# Changing an antibody Fv against histone H1.3

The target is the H15 domain of histone H1.3 from Caenorhabditis elegans, a DNA-binding linker histone. The site spans helices and a neighbouring loop, mixing basic side chains with hydrophobic ones.

Target sequence: AHPPYINMVTAAINGLKERKGSSKIAILKYITKNYNVGDQIIKINARLRDTLNKGVVSKALVQSVGTGASGRFRVTE

Starting Fv: VH: QVQLQQSGPRLVRPSQTLSLTCAISGDSITSKSVSWSWIRQSPSRGLEWLGRTHYSGTWKNYYAVSVKSRITVNPDTSRNQFTLQLNSVTPEDTALYYCARLPIGIDKLGLLDYWGQGTLVTVSS VL: QSALTQPASVSGSPGQSITISCTGTSSDVLRAYDVSWYQQHPDKAPKVLLYDDSTRPSGVSSRFSGSKSGNTASLTISGLQAEDQADYHCSSLLSTDRYVFGGGTKLTVL

Co-folded model of the target and the binder:
């Protein structure tokens, strides 16, 4: 069991504390290390990408550097 | 440096089995972070992924729906190679066949980063 | 047909920039899934240019760049050169048993 993906993303960004924000890969590594999300990496990555996109659209997240999967993400203040 | 070297017959008669081999150097077929794929290319269908084999403590095979009833991908650990068997071929299976490496890891998904040289297989009587 | 749609051909002159599109036939395919791009010269195997929508492997020129907006991914080639004349393919790994390619785009350098 694990929290909702947006909560895990928020915890990852806050825990990583990267000045320009966190990359999708860094967030993915954090989540797979710290939460019980299973071992189907293709599916986990797809859910993470969907969560990041929805978070930026809802303004829960800010994509501060780059676009797409190479972008950097911060939590909205 | 990873290299993939293909071998196998280039002419196969209808209803027979197409069989190709891909020998791997510079990597191990049992690497848990990669899987080993077969792809084919024809003018009418373009590039078409057929299937893959992956070692993650046990061997698992995954096949495209279009060929699932006819395909087998077999690893050979002792020779560090893997084979494609496609049963009951028809002229529609005529294509240029490639083997390729597909990383399955957190850092790399969805890229076929090393390809074999290609083998044109003609299915004709 | 394919789950990914590409234009059949594009053309440009040396020094120009061109963009090749790749669109999911279902509206959410490329929103959730990574896109890879391959260059294929005649009689050669494809060579990866980009993965994860925009990441270049080591050794790929920065003239090749990628982006994605909604359900459409784009490959941009800047400073077009004669050797860029090739076929270009997009792809995506949609599940453990579903790897899909676009129909391919032939780039002609005039």
């Amino acid at each position: 069991a694990h929290p909702p993906y947006i909560n895990m993303v928020t915890a990852a960004i806050n825990g990583l504390k990267e000045r320009k924000g966190s990359s999708k890969i860094a967030i993915l590594k954090y989540i797979t290390k710290n939460y019980n999300v299973g071992d189907q990496i293709i599916k986990i990555n797809a859910r993470l990408r969907d969560t990041l996109n929805k978070g930026v659209v809802s303004k829960a997240l800010v994509q501060s550097v780059g676009t797409g999967a190479s972008g950097r993400f911060r939590v909205t203040e | 440096q990873v290299q993939l070297q293909q071998s196998g017959p280039r002419l196969v008669r209808p209803s027979q089995t197409l069989s190709l081999t891909c020998a791997i150097s510079g990597d191990s077929i049992t690497s848990k972070s990669v899987s080993w794929s077969w792809i084919r290319q024809s003018p009418s269908r373009g590039l078409e992924w057929l299937g893959r084999t992956h070692y993650s403590g046990t061997w698992k095979n995954y096949y495209a729906v279009s060929v699932k009833s006819r395909i087998t991908v077999n690893p050979d650990t002792s020779r560090n190679q893997f084979t494609l068997q496609l049963n009951s071929v028809t002229p529609e299976d005529t294509a240029l066949y490639y083997c390729a490496r597909l990383p399955i890891g957190i850092d790399k998904l969805g890229l076929l980063d090393y390809w074999g040289q290609g083998t044109l297989v003609t299915v004709s009587s | 047909q394919s789950a990914l749609t590409q234009p059949a051909s594009v053309s440009g002159s040396p020094g120009q920039s061109i963009t090749i599109s790749c669109t999911g036939t279902s509206s959410d395919v490329l929103r959730a899934y990574d896109v890879s791009w391959y260059q294929q010269h005649p009689d050669k195997a494809p060579k990866v240019l980009l993965y994860d929508d925009s990441t270049r492997p080591s050794g790929v020129s920065s003239r090749f760049s990628g982006s994605k907006s909604g359900n459409t991914a784009s490959l941009t080639i800047s400073g077009l050169q004669a050797e860029d004349q090739a076929d270009y393919h997009c792809s995506s790994l949609l599940s453990t048993d579903r790897y899909v390619f676009g129909g391919g785009t032939k780039l002609t350098v005039l």

Residues marked heavy or light belong to the antibody, and all others to the target. Numbering is sequential along each chain. All structures and outcomes here are model predictions, so experiments might show otherwise.

## Light D53→T

This variant is predicted to bind more loosely than the starting design, which remains the running best. In CDR-L2, light D53 forms a salt bridge with target R49, whereas neutral threonine finds no lasting partner. The pose also shifts, suggesting that the charge helps position the antibody.

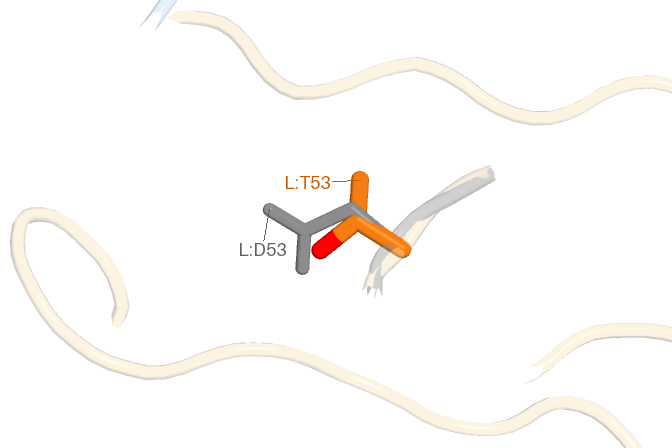
Light D53→T, with the old binder laid onto the new pose, the old side chain gray and the new one orange; target residues, blue in close-ups, are too distant to appear. Throughout, dashed lines are the polar contacts of just the one model drawn; the discussion ignores those that don't recur across predictions.

## Heavy I106→F + heavy L109→S

Modelled binding is severely impaired. In CDR-H3, heavy I106 rests against target L28, K29, T32 and I41, and heavy L109 against I41 and N45. The variant cannot be placed reliably, so added bulk and lost hydrophobic surface are only possible causes.

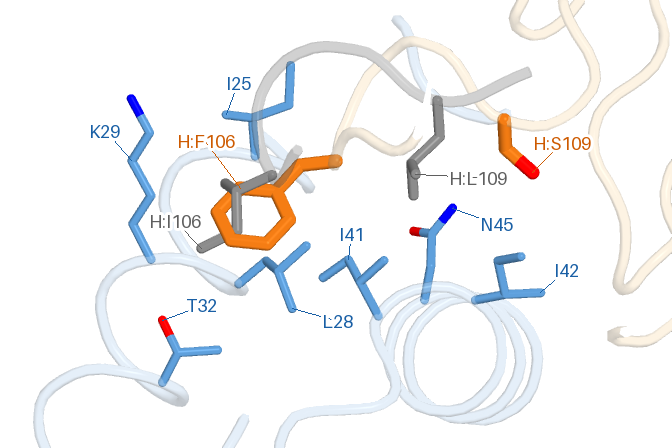
Heavy I106→F + heavy L109→S, with target L28, K29, T32, I41 and N45.

## Heavy D107→L

With this CDR-H3 change, predicted binding comes out about equal to the running best, and it is not kept. Heavy D107 pairs with target K29, while leucine only grazes I25 and K29. That salt bridge seems dispensable, although new contacts elsewhere may compensate.

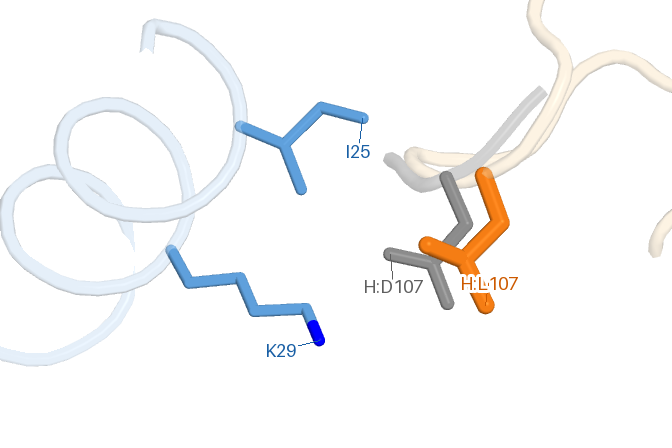
Heavy D107→L, with target I25 and K29.

## Light Y33→F + light T96→L

This variant is expected to associate about as readily as the running best, which stays. Either ring at light 33, in CDR-L1, lies against target A46. In CDR-L3, light T96 only brushes I42, whereas leucine packs against I42 and K43. Light D52 loses its salt bridge to R49, perhaps offsetting the added packing.

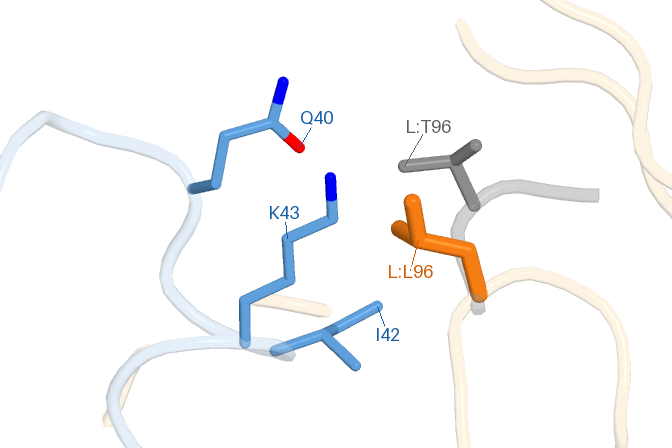
Light T96→L, with target Q40, I42 and K43.

## Light T96→D

Predicted affinity increases, and this variant becomes the running best. Aspartate, like threonine, only skims target I42, so direct contacts do not explain the gain. Longer-range attraction to a basic target is one possibility.

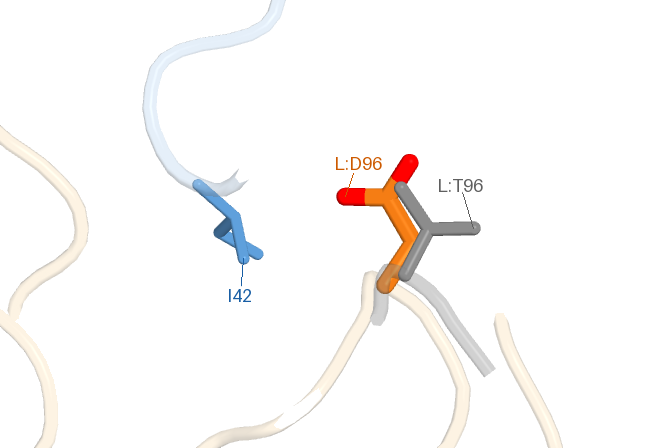
Light T96→D, with target I42.

## Light D52→A + light D96→R

The prediction is a looser binder than the running best. In CDR-L2, light D52 bridges to target K24 and R49; alanine holds neither, and light D34 also loses K24. Arginine at light 96 stays marginal to I42. Both changes remove negative charge facing a basic protein, so either could be responsible.

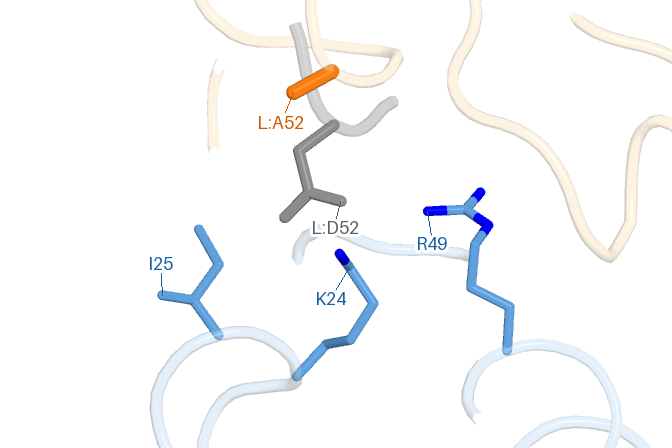
Light D52→A, with target K24, I25 and R49.

## Light D34→G + light D96→L

Computed binding is greatly impaired. In CDR-L1, light D34 forms salt bridges with target K24 and R49 and a hydrogen bond with N45, while light D96 hardly reaches I42. No dependable pose emerges. Losing the well-connected aspartate is a plausible cause, but this pair cannot isolate it.

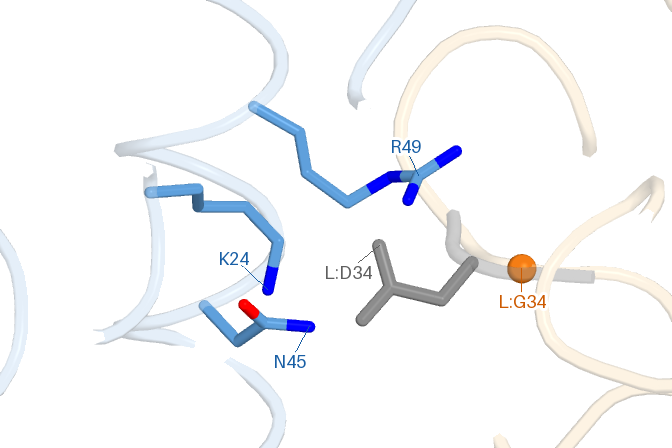
Light D34→G, with target K24, N45 and R49.

## Heavy S33→G + heavy P103→I

With these changes, predicted binding comes out stronger, and both join the running best. Neither heavy 33 in CDR-H1 nor heavy 103 in CDR-H3 touches the target consistently, before or after, so contacts offer no explanation. Adding glycine and removing proline both free the backbone, which might let the loops settle better.

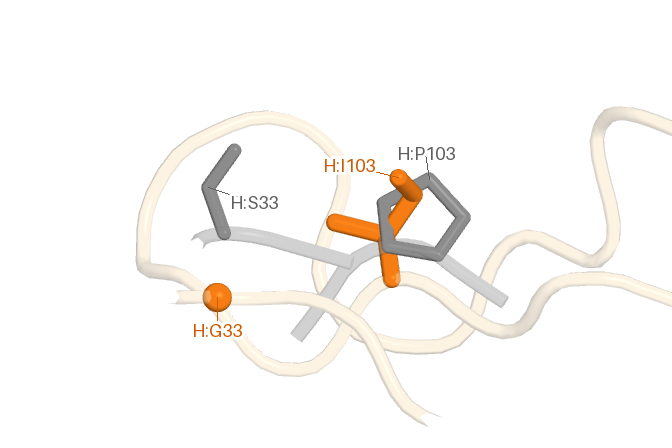
Heavy S33→G + heavy P103→I, with no target residue near enough to draw.

## Heavy V34→I

This variant is modelled to associate about as readily as the running best and is not kept. Neither side chain at this CDR-H1 position engages the target steadily. The light chain gains hydrogen bonds to target T67 and S70, without evident benefit.

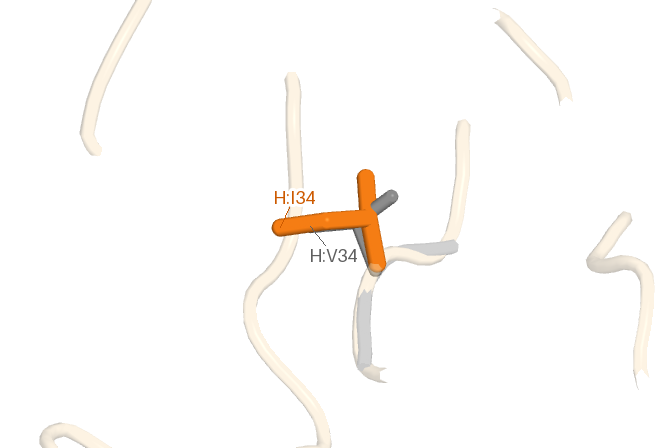
Heavy V34→I, with no target residue within drawing range.

## Heavy I106→Y + heavy L109→Y

Predicted affinity decreases sharply. Heavy Y106 keeps target L28, T32 and I41 and hydrogen-bonds to T32, but loses K29. Heavy 109 moves from I42 and N45 to I41 and I42, adding a hydrogen bond to the I42 backbone. Despite those bonds, large polar rings appear to suit this patch less than compact aliphatic side chains.

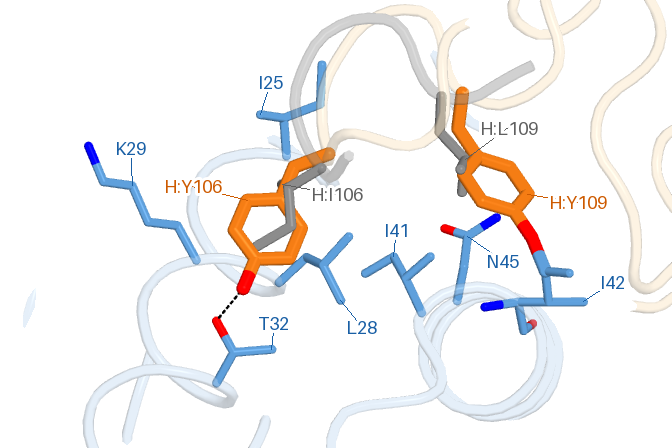
Heavy I106→Y + heavy L109→Y, with target L28, K29, T32, I41, I42 and N45.

## Heavy I106→L

The binder is predicted to be looser than the running best. Leucine retains target L28 and I41 but gives up K29 and T32. The two side chains are isomers, so shape probably matters: isoleucine branches nearer the backbone and covers more of this surface.

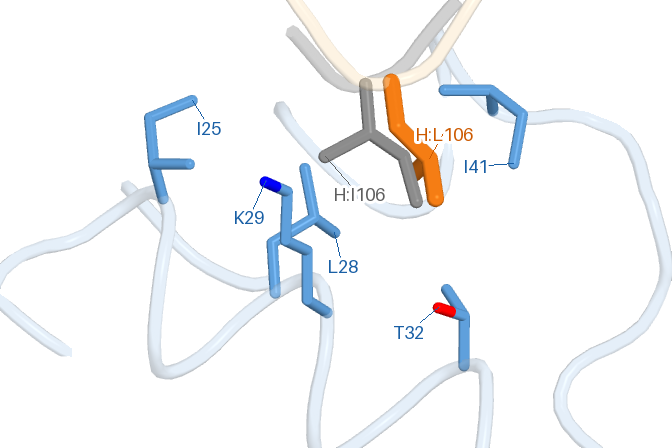
Heavy I106→L, with target L28, K29, T32 and I41.

## Heavy R52→M + light D34→H

Modelled binding is badly impaired, and the variant has no trustworthy pose. Heavy R52, in CDR-H2, only grazes target I42 in the running best, whereas light D34 holds K24, N45 and R49. Histidine is larger and lacks the negative charge, making it the likelier culprit, though the changes are not separated.

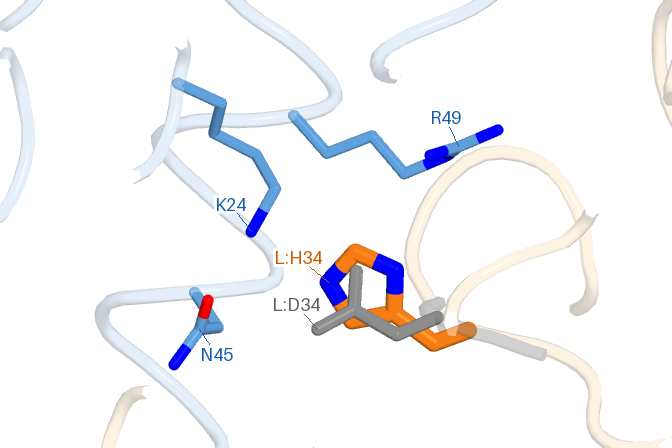
Light D34→H, with target K24, N45 and R49.

## Light D53→Y + light D97→V

With this pair, computed binding comes out weaker than for the running best. Light 53 trades its salt bridge with target R49 for a hydrogen bond to the S70 backbone, and light 97, in CDR-L3, loses a faint contact with I42. As with threonine at light 53, the pose shifts, again suggesting that the aspartate anchors it.

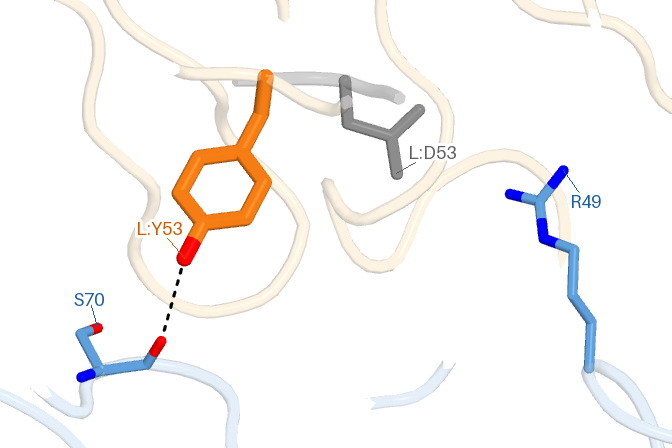
Light D53→Y, with target R49 and S70.

## Heavy I106→W + light S95→R

This variant is expected to associate less readily than the running best. Tryptophan keeps target L28, K29 and T32 but loses I41. In CDR-L3, light S95 sits against K43, whereas arginine merely brushes I42. Light D52 also loses its salt bridges. Ring bulk, charge repulsion or both may be at work.

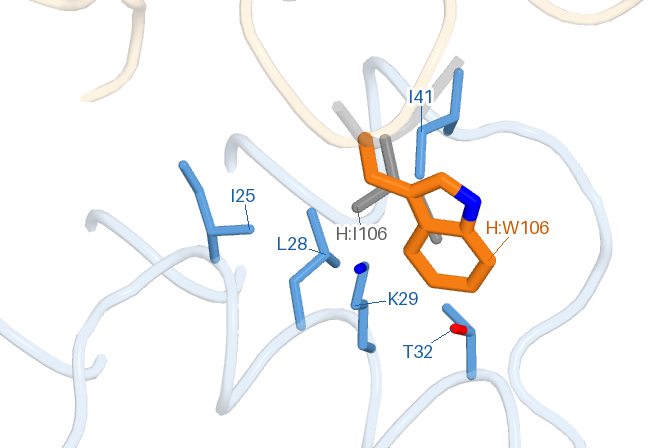
Heavy I106→W, with target L28, K29, T32 and I41.

## Heavy L109→V

Predicted affinity decreases. In the running best, heavy L109 meets target I42 and N45, while valine meets I41 instead. Both are hydrophobic, so the longer reach of leucine probably counts.

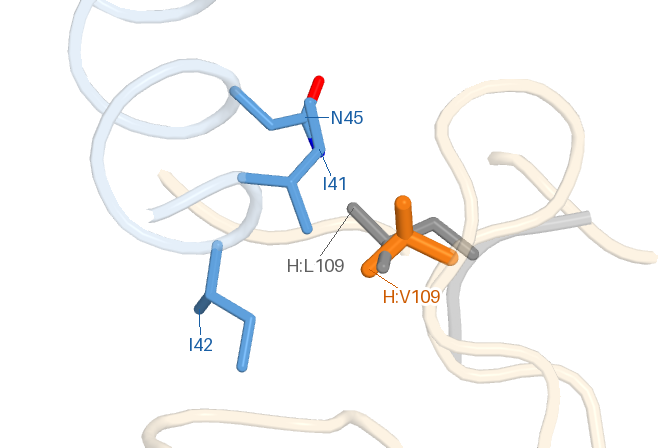
Heavy L109→V, with target I41, I42 and N45.

## Light D52→W + light L93→F

The prediction is a far looser binder than the running best, with no reliable placement. Light D52 ordinarily pairs with target K24 and R49 and touches I25, while light L93, in CDR-L3, leans on I42. Lost charge or crowding by either ring could explain the result.

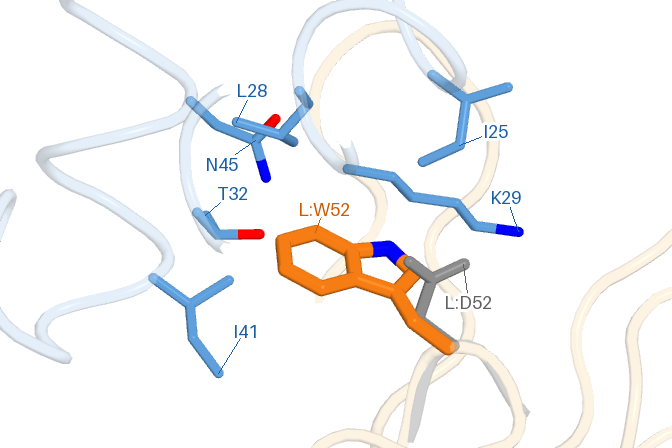
Light D52→W, with the old binder laid onto the new pose and target I25, L28, K29, T32, I41 and N45.

## Heavy I106→L + light D97→N

Modelled binding is impaired. Leucine again holds target L28 and I41 without K29 and T32, and light 97 stays at the fringe of I42. The heavy change is unfavorable alone, and asparagine evidently does not rescue it.

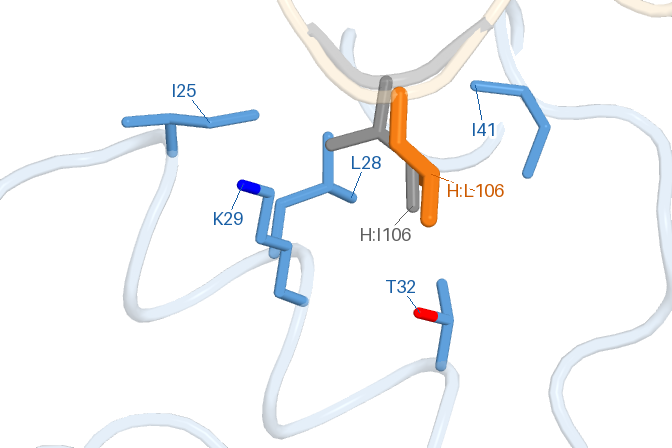
Heavy I106→L, with target I25, L28, K29, T32 and I41.

## Light D34→G

With this change, predicted binding comes out weaker than for the running best. The bonds to target K24, N45 and R49 give way to a glancing contact with R49, and light D52 loses K24 too. This isolates the value of light D34. The larger drop alongside light D96→L hints that light D96 also helps, although the heavy chains differ between those variants.

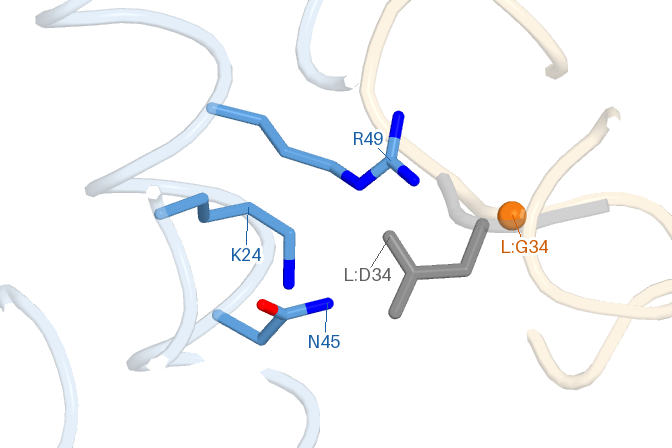
Light D34→G, with target K24, N45 and R49.

## Light A32→L + light Y33→F

Predicted affinity increases, and both CDR-L1 changes enter the running best. Light A32 only skims target N45, A46 and R49, whereas leucine packs against D50. Light F33 keeps A46 and adds I42. Fuller packing plausibly explains the gain. Light Y33→F brings no net benefit when paired with light T96→L, but neither CDR-L1 change is tested alone.

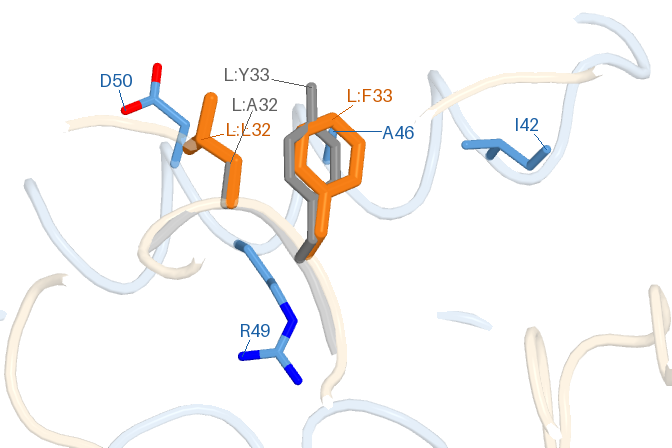
Light A32→L + light Y33→F, with target I42, A46, R49 and D50.

## The resulting design

The overall best carries heavy S33→G + heavy P103→I + light A32→L + light Y33→F + light T96→D. It is predicted to bind far better than the start, and its interface is modelled with confidence.

Final Fv: VH: QVQLQQSGPRLVRPSQTLSLTCAISGDSITSKGVSWSWIRQSPSRGLEWLGRTHYSGTWKNYYAVSVKSRITVNPDTSRNQFTLQLNSVTPEDTALYYCARLIIGIDKLGLLDYWGQGTLVTVSS VL: QSALTQPASVSGSPGQSITISCTGTSSDVLRLFDVSWYQQHPDKAPKVLLYDDSTRPSGVSSRFSGSKSGNTASLTISGLQAEDQADYHCSSLLSDDRYVFGGGTKLTVL

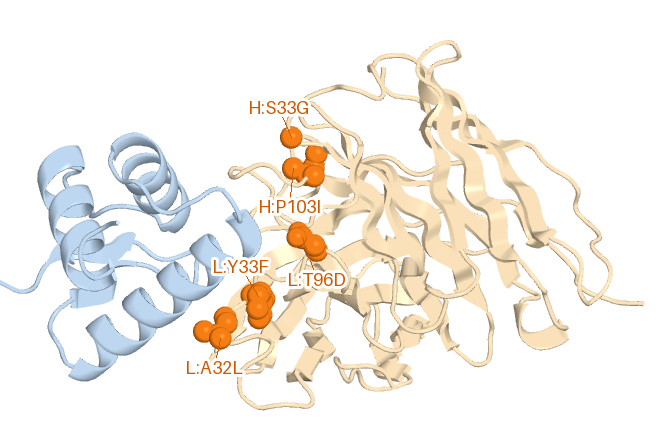
The whole final complex, with the target pale blue, the binder pale orange and side chains that differ from the start as orange spheres.

## What this target wants from a binder

The predictions favor an acidic cluster around target K24 and R49: light D34 and light D52 pair with both, and light D53 with R49. The salt bridge from heavy D107 to K29 appears more replaceable.

They also favor aliphatic side chains of particular shapes, with isoleucine at heavy 106 against L28, K29, T32 and I41, and leucine at heavy 109 against I41, I42 and N45. Light L93 adds packing on I42. Around this core, the favored choices are light L32 with light F33, aspartate at light 96, and heavy G33 with heavy I103, a pair that makes no steady target contact.

The modelled results argue against neutralizing the acidic cluster, putting aromatic rings or leucine at heavy 106, and shortening heavy 109. An added hydrogen bond is not by itself a sign of better predicted binding.